Client: The site on this Bacillaceae PemK/MazF family toxin mixes lysines and arginines with exposed aromatic rings. How can a minibinder satisfy both?

The target is: MYMNWGGDLMTYKHKRRSFLIKTEKILMESDSDDTLNFAEWTWKKAHLRYKEKDKYKNGSVYYRGIYWVHLGYNIGREQDKHRPVVVVRTEKNSPLCAIIPLTTQRLNDNLWYHIDLDGFDNTALVEHFRVISKDRIDYQMRKRGKYGKAGFEDMKKIKGEIKRMYASGI

The starting binder is: MSLVEVLKKLMRENKESPTYQSLGNDDAADEYAEKALKKLIDSGDYSEDALNDLFYQAGIPTEEDEEEFLKALEEYKNQ

Here is the predicted structure of the unmutated complex.
């Protein structure tokens, strides 16, 4: 028999535990290497959300800066994992920033929404433009001992392609 | 406004923002940033690397602040 006092709390905890058990079962039935990485991200995500939140609220994230970030484990063809990104929008009074993920796998592929960054072995995937919490940021990429930043001309190209893709005709 | 005055304005605005994190002695950081500007002006090296070093030292994190400084720099170069 369900008891009103304490019953809602016990039901909540049992439901939470039930979903964790269901999740583990799916992982056990899947490939081992990918499931390990998913489990590590699940722990890291909980840590960032509940134990280490707002770590960048008082720190600067720089426009054009290239940072390694935890995109996590996502769905389907979404960009995921620990990847470099370029910051295309940051504000002094926001815990959020806008980024474009980078890859080494698309150099010179001639797609209009892929911008090869001068001075880096990276291509910006403009179609994966996204807002993230600054708390996903791990550290800034270094290039020859200096903090990595995309050049002014590359940023012009990137902003132009964002406009072309998402704001054309406005 | 002079180029030095623009840099000081931008540095002050950044220190007053909710996302600013002091690394210790703000007076020493200001002095170091002003020396970096003097070095850039005296050398005439306005390359992206030199500008990136200045922006990092002075704490100029946003596109709008970079553009404000670059506009002031262009006016300085044309006087």
């Amino acid at each position: 028999m369900y008891m009103n006092w304490g019953g809602d709390l016990m039901t909540y905890k049992h439901k939470r535990r039930s979903f964790l058990i269901k999740t583990e079962k799916i992982l056990m039935e899947s490939d081992s290497d990918d499931t390990l990485n998913f489990a590590e991200w699940t722990w890291k995500k909980a840590h960032l959300r509940y134990k280490e939140k707002d770590k960048y609220k008082n720190g600067s994230v720089y426009y054009r800066g290239i940072y390694w970030v935890h995109l996590g484990y996502n769905i389907g063809r979404e960009q995921d994992k620990h990847r470099p990104v370029v910051v295309v929008r940051t504000e002094k009074n926001s815990p959020l920033c806008a980024i474009i993920p980078l890859t080494t796998q698309r150099l010179n592929d001639n797609l209009w929404y892929h911008i090869d960054l001068d001075g880096f072995d990276n291509t910006a995937l403009v179609e994966h433009f996204r807002v993230i919490s600054k708390d996903r940021i791990d550290y800034q990429m270094r290039k020859r001992g200096k903090y990595g930043k995309a050049g002014f001309e590359d940023m012009k190209k990137i902003k132009g392609e964002i406009k072309r893709m998402y704001a054309s005709g406005i | 406004m002079s180029l030095v005055e623009v840099l000081k304005k931008l540095m002050r605005e950044n220190k007053e923002s909710p996302t600013y994190q002091s690394l210790g002695n703000d007076d020493a950081a200001d002095e170091y940033a002003e020396k970096a500007l003097k070095k850039l002006i005296d050398s005439g090296d306005y390359s992206e690397d030199a500008l990136n070093d200045l922006f990092y030292q002075a704490g100029i994190p946003t596109e709008e602040d970079e553009e404000e400084f670059l506009k002031a720099l262009e006016e300085y170069k044309n006087q």

Consultant: Charged groups need partners when they leave water, while rings offer surface to bury. The structures here are modeled, so every effect on binding is a prediction.

Client: The first trial swaps Q21V+T62Q+E66M into the binder. Q21 touches target N58, T62 meets target T90 and K92, and E66 forms salt bridges with target R64 and K149.

Consultant: This is predicted to bind far worse, with no reliable placement on the target. Methionine cannot form those salt bridges, a plausible cause, though the swaps are untested separately.

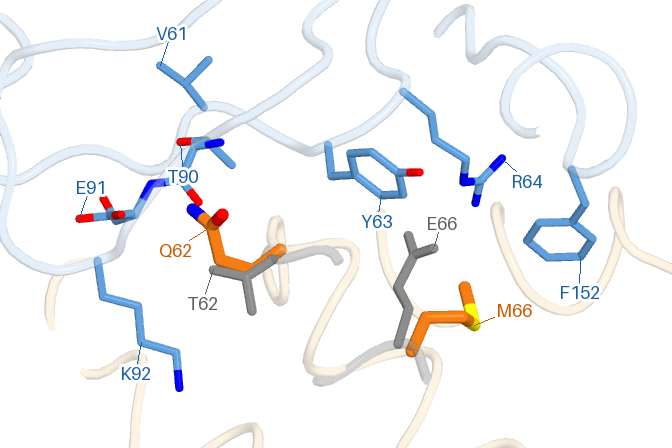
T62Q+E66M overlaid on the earlier pose near target R64, T90 and K92, with old side chains gray, new ones orange and target residues blue. In every panel, a dashed line is a polar contact in that particular model; the text counts only contacts that most of the models share.

Client: What about E5D+N52D+A58M? Only N52 has a lasting contact, a hydrogen bond to target R64.

Consultant: It comes out ahead in the prediction and becomes the template, the design that later swaps build on. D52 forms a salt bridge with R64 and touches target K149. Added negative charge probably suits this basic pair, though D5 and M58 could contribute indirectly.

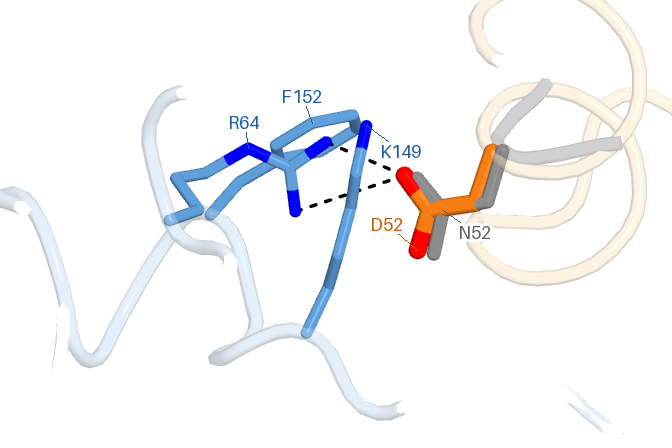
N52D with target R64, K149 and F152.

Client: Next is N14H+D49E+F55Y. N14 touches target K92, D49 grazes target K146, and F55 brushes target Y62, R64, K149 and F152.

Consultant: The set is predicted to be harmful. E49 gains a salt bridge with K146, but binder L51 loses F152 and binder D65 loses its bridge to K92. Those losses may outweigh the gain.

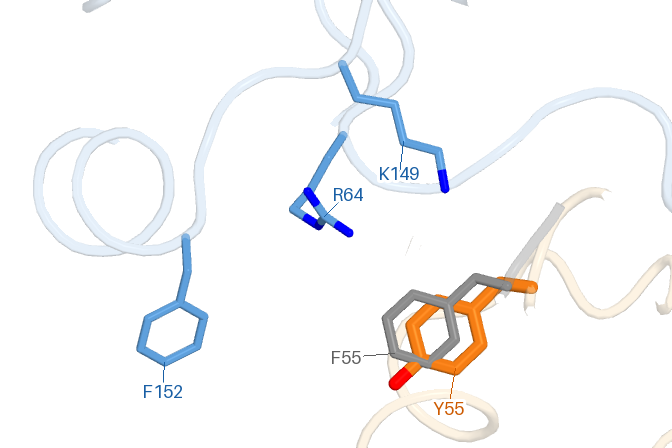
F55Y with target R64, K149 and F152.

Client: And E63F+E64T+D65Y? These acids pair with target K159, R89 and K92 respectively, although E64 also sits near the like-charged target E91.

Consultant: The variant falls far behind in the prediction, and its position is uncertain. Stripping charge from this helix likely leaves those basic residues without partners.

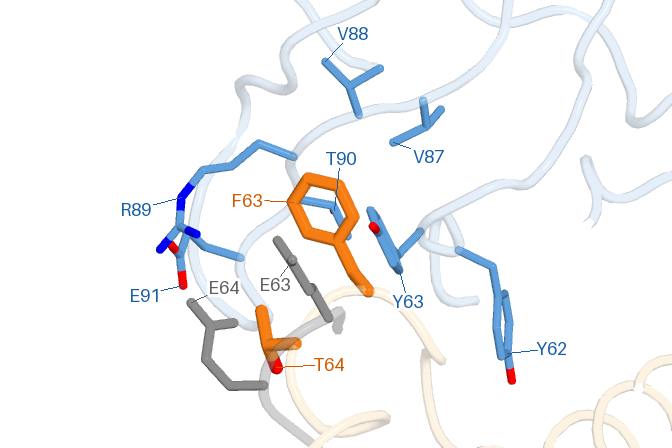
E63F+E64T overlaid on the earlier pose near target Y63, R89 and E91.

Client: How about D65N+E67D? D65 pairs with target K92, while E67 has no regular partner.

Consultant: Binding is predicted to be much worse, again without a dependable pose. Asparagine keeps aspartate's shape but lacks its charge, suggesting that the charge matters, although E67D may share responsibility.

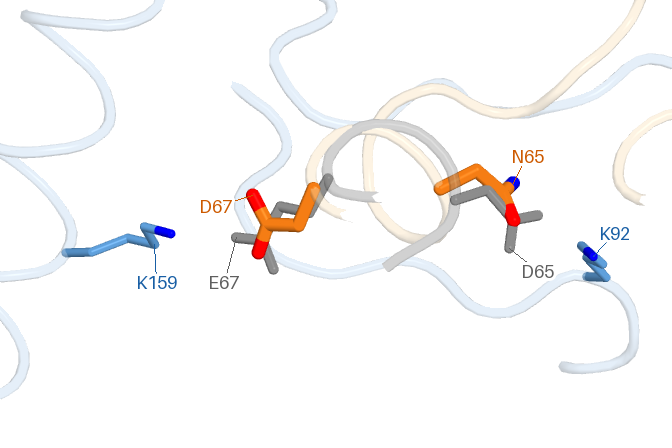
D65N+E67D overlaid on the earlier pose with target K92 and K159.

Client: Take E16N+S22A+P61D. E16 skims target N93, and S22 has no stable contact. P61 rests against target Y62 and shares a backbone hydrogen bond with target Y63.

Consultant: These swaps are predicted to be helpful and enter the template. D61 keeps proline's contacts and adds a salt bridge to target K92, which also gains a hydrogen bond from binder N14. Better pairing of that lysine is a likely explanation.

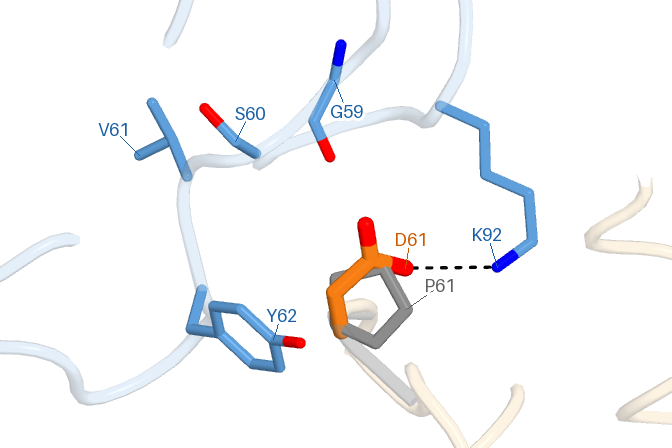
P61D with target S60, Y62 and K92.

Client: What happens with F55H+Y56A? F55 now leans on target F152, and Y56 lies against target Y62 and Y147.

Consultant: The pair is predicted to be very harmful. H55 loses F152, A56 only grazes Y62, and binder E66 loses its bridge to target K149. Smaller side chains probably leave the target's rings poorly covered.

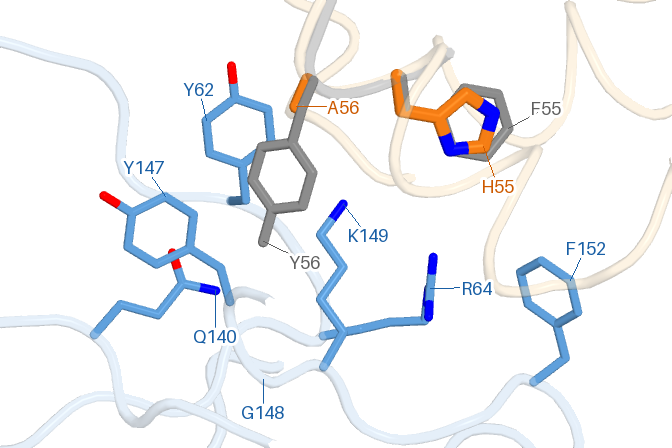
F55H+Y56A with target Y62, Y147 and F152.

Client: Consider E48H+Y56F+D61Q. E48 touches target G151 and F152 and hydrogen-bonds to the F152 backbone. Y56 meets target Y62 and Y147, and D61 pairs with target K92.

Consultant: It comes out far behind in the prediction. H48 loses the hydrogen bond, F56 loses Y62, and Q61 loses the salt bridge. Any of these could be costly.

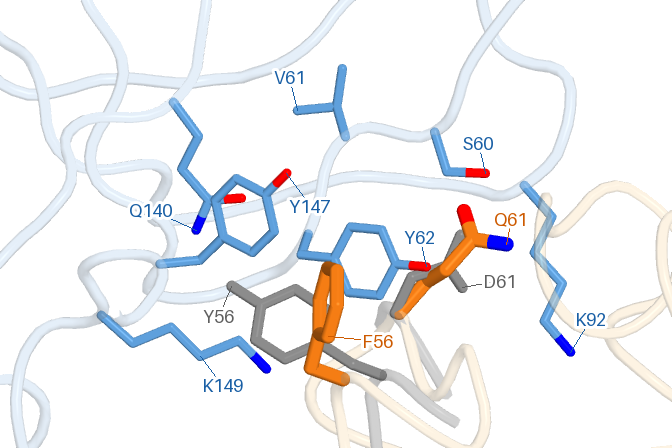
D61Q+Y56F with target Y62, K92 and Y147.

Client: Then F55E+Y56L+D65K? The old residues contact target F152, the Y62 and Y147 rings, and K92, respectively.

Consultant: This is predicted to bind much worse. L56 still reaches both rings, and E55 bridges to target R64 and K149, but binder E66 loses K149. K65 finds no partner. Reversing the charge facing K92 is a likely cost, consistent with the other swaps at 65.

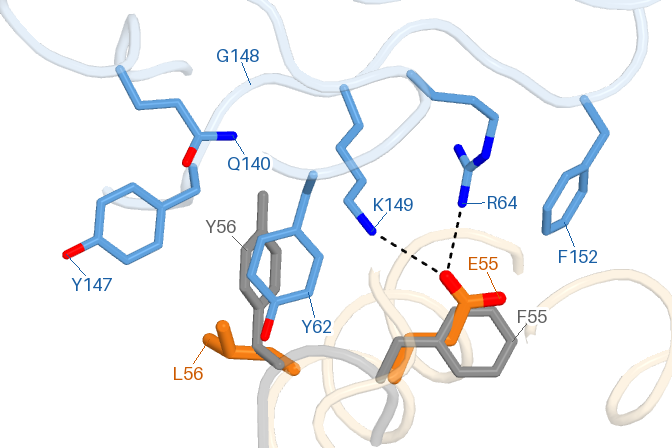
F55E+Y56L with target R64, Y147 and K149.

Client: What of D61W+E63Y? Their salt bridges go to target K92 and K159, and they also touch target Y62 and Y63.

Consultant: The prediction puts it behind the template. W61 spreads over target S60, Y62, T90 and K92, and the new tyrosine still meets target Y63. Both salt bridges vanish, and broader contact apparently fails to compensate.

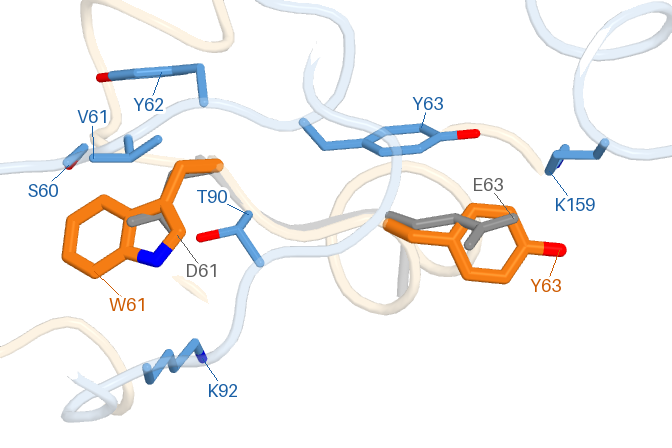
D61W+E63Y with target Y62, Y63, K92 and K159.

Client: Now S17G+Y32A. Neither residue keeps up a contact with the target in this template.

Consultant: The variant is predicted to bind better and becomes the template. G17 brushes target Y62, binder N14 moves its hydrogen bond from target K92 to S60, and binder Y56 gains a backbone hydrogen bond with Y62. Glycine may let the loop settle differently, but the contacts leave the role of Y32A unexplained.

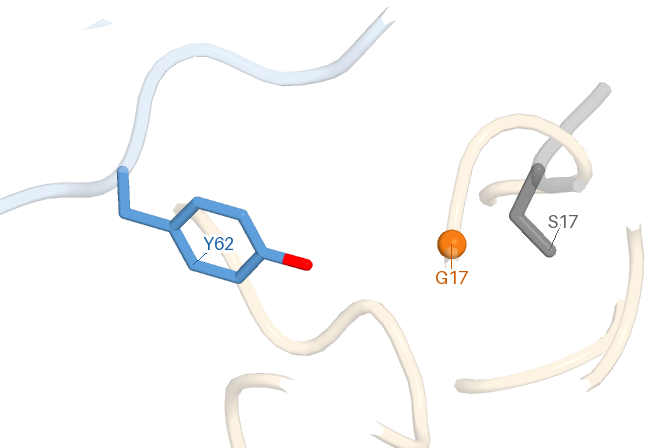
S17G with target Y62.

Client: And E48F+D53Y? E48 hydrogen-bonds to the backbone of target F152, and D53 pairs with target K146.

Consultant: These are predicted to be strongly harmful. F48 lies along target K149 through F152, but its ring cannot make that hydrogen bond. Y53 has no lasting contact, and binder D49 takes over K146. The lost polar contacts probably matter more than the added surface.

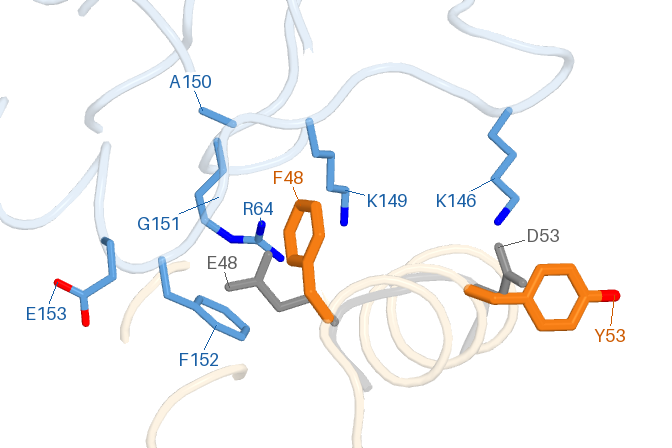
E48F+D53Y with target K146, G151 and F152.

Client: How does P18N+E64N fare? P18 lightly touches target Y62, and E64 pairs with target R89.

Consultant: It is predicted to bind worse. Neither asparagine holds a target contact, and the hydrogen bonds to target S60 and Y62 disappear. Losing the salt bridge or proline's rigidity could explain it.

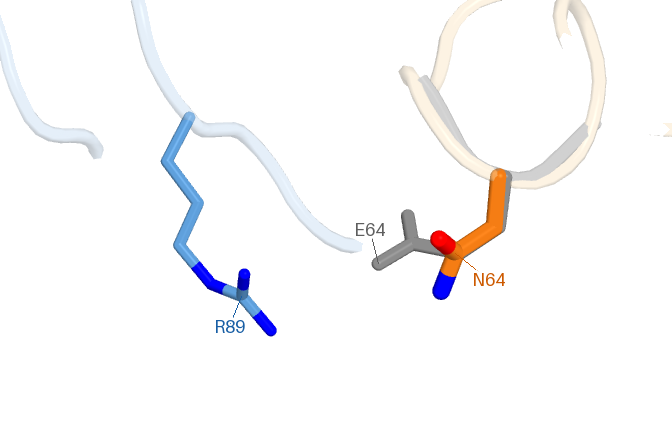
E64N with target R89.

Client: What about E13I+N14L+E48F? E13 touches target K92, while N14 and E48 hydrogen-bond to target S60 and the F152 backbone.

Consultant: This lands far behind in the prediction. I13 and L14 lose touch with the target, and F48 keeps only nonpolar contact with F152. Hydrophobic side chains seem poor replacements for these polar ones.

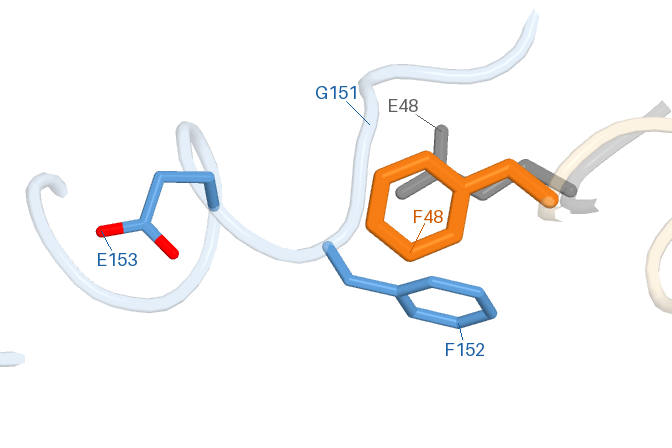
E48F with target G151, F152 and E153.

Client: And N14Q+I60Y? N14 hydrogen-bonds to target S60, and I60 grazes target Y62.

Consultant: The swaps are predicted to be very harmful. Q14 bonds to target K92 instead, Y60 still only skims Y62, and binder T62 loses target T90. The larger side chains may crowd these loops, but the contacts hardly explain so large a drop.

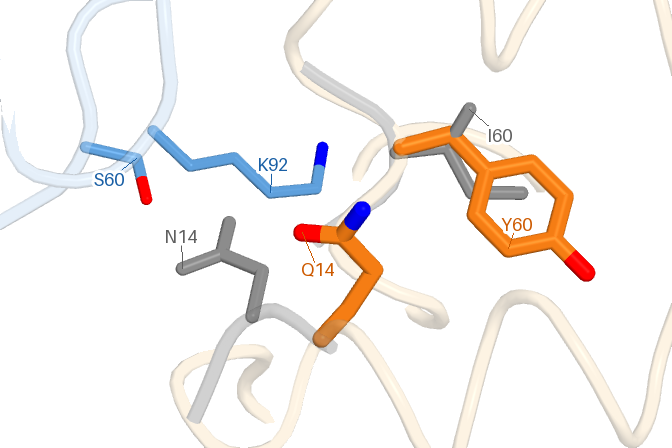
N14Q+I60Y with target S60 and K92.

Client: Which design is best overall?

Consultant: The template carrying E5D+N52D+A58M, E16N+S22A+P61D and S17G+Y32A. It is predicted to bind far better than the start, with a confidently modeled interface.

Its sequence is: MSLVDVLKKLMRENKNGPTYQALGNDDAADEAAEKALKKLIDSGDYSEDALDDLFYQMGIDTEEDEEEFLKALEEYKNQ

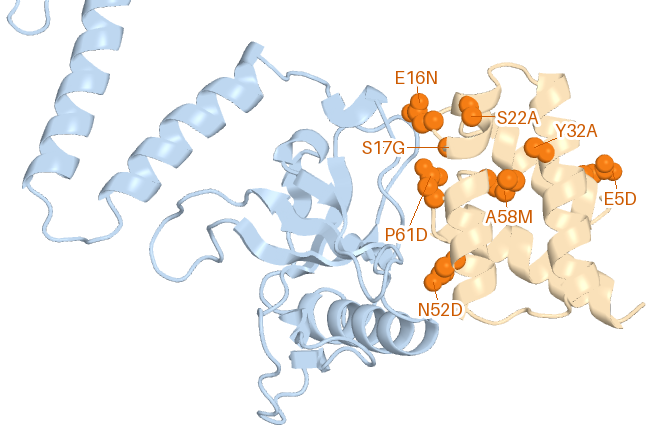
The final complex, with the target pale blue, the binder pale orange and side chains changed from the start as orange spheres.

Client: So what does this target want from a binder?

Consultant: The predictions favor acids facing its basic residues: binder D52 and E66 at target R64 and K149, D53 at K146, D61 and D65 at K92, E63 at K159, and E64 at R89. For the rings, they favor binder Y56 against target Y62 and Y147, with L51 and L70 against F152. Binder E48 and N14 supply hydrogen bonds to the F152 backbone and S60, while the backbone at binder 61 pairs with target Y63.

Since the swaps came in groups, each position's share is an inference. Still, the predictions argue against neutralizing or reversing the paired acids, trading hydrogen-bonding side chains for hydrophobic bulk, or giving up the aromatic side chains at binder 55 and 56.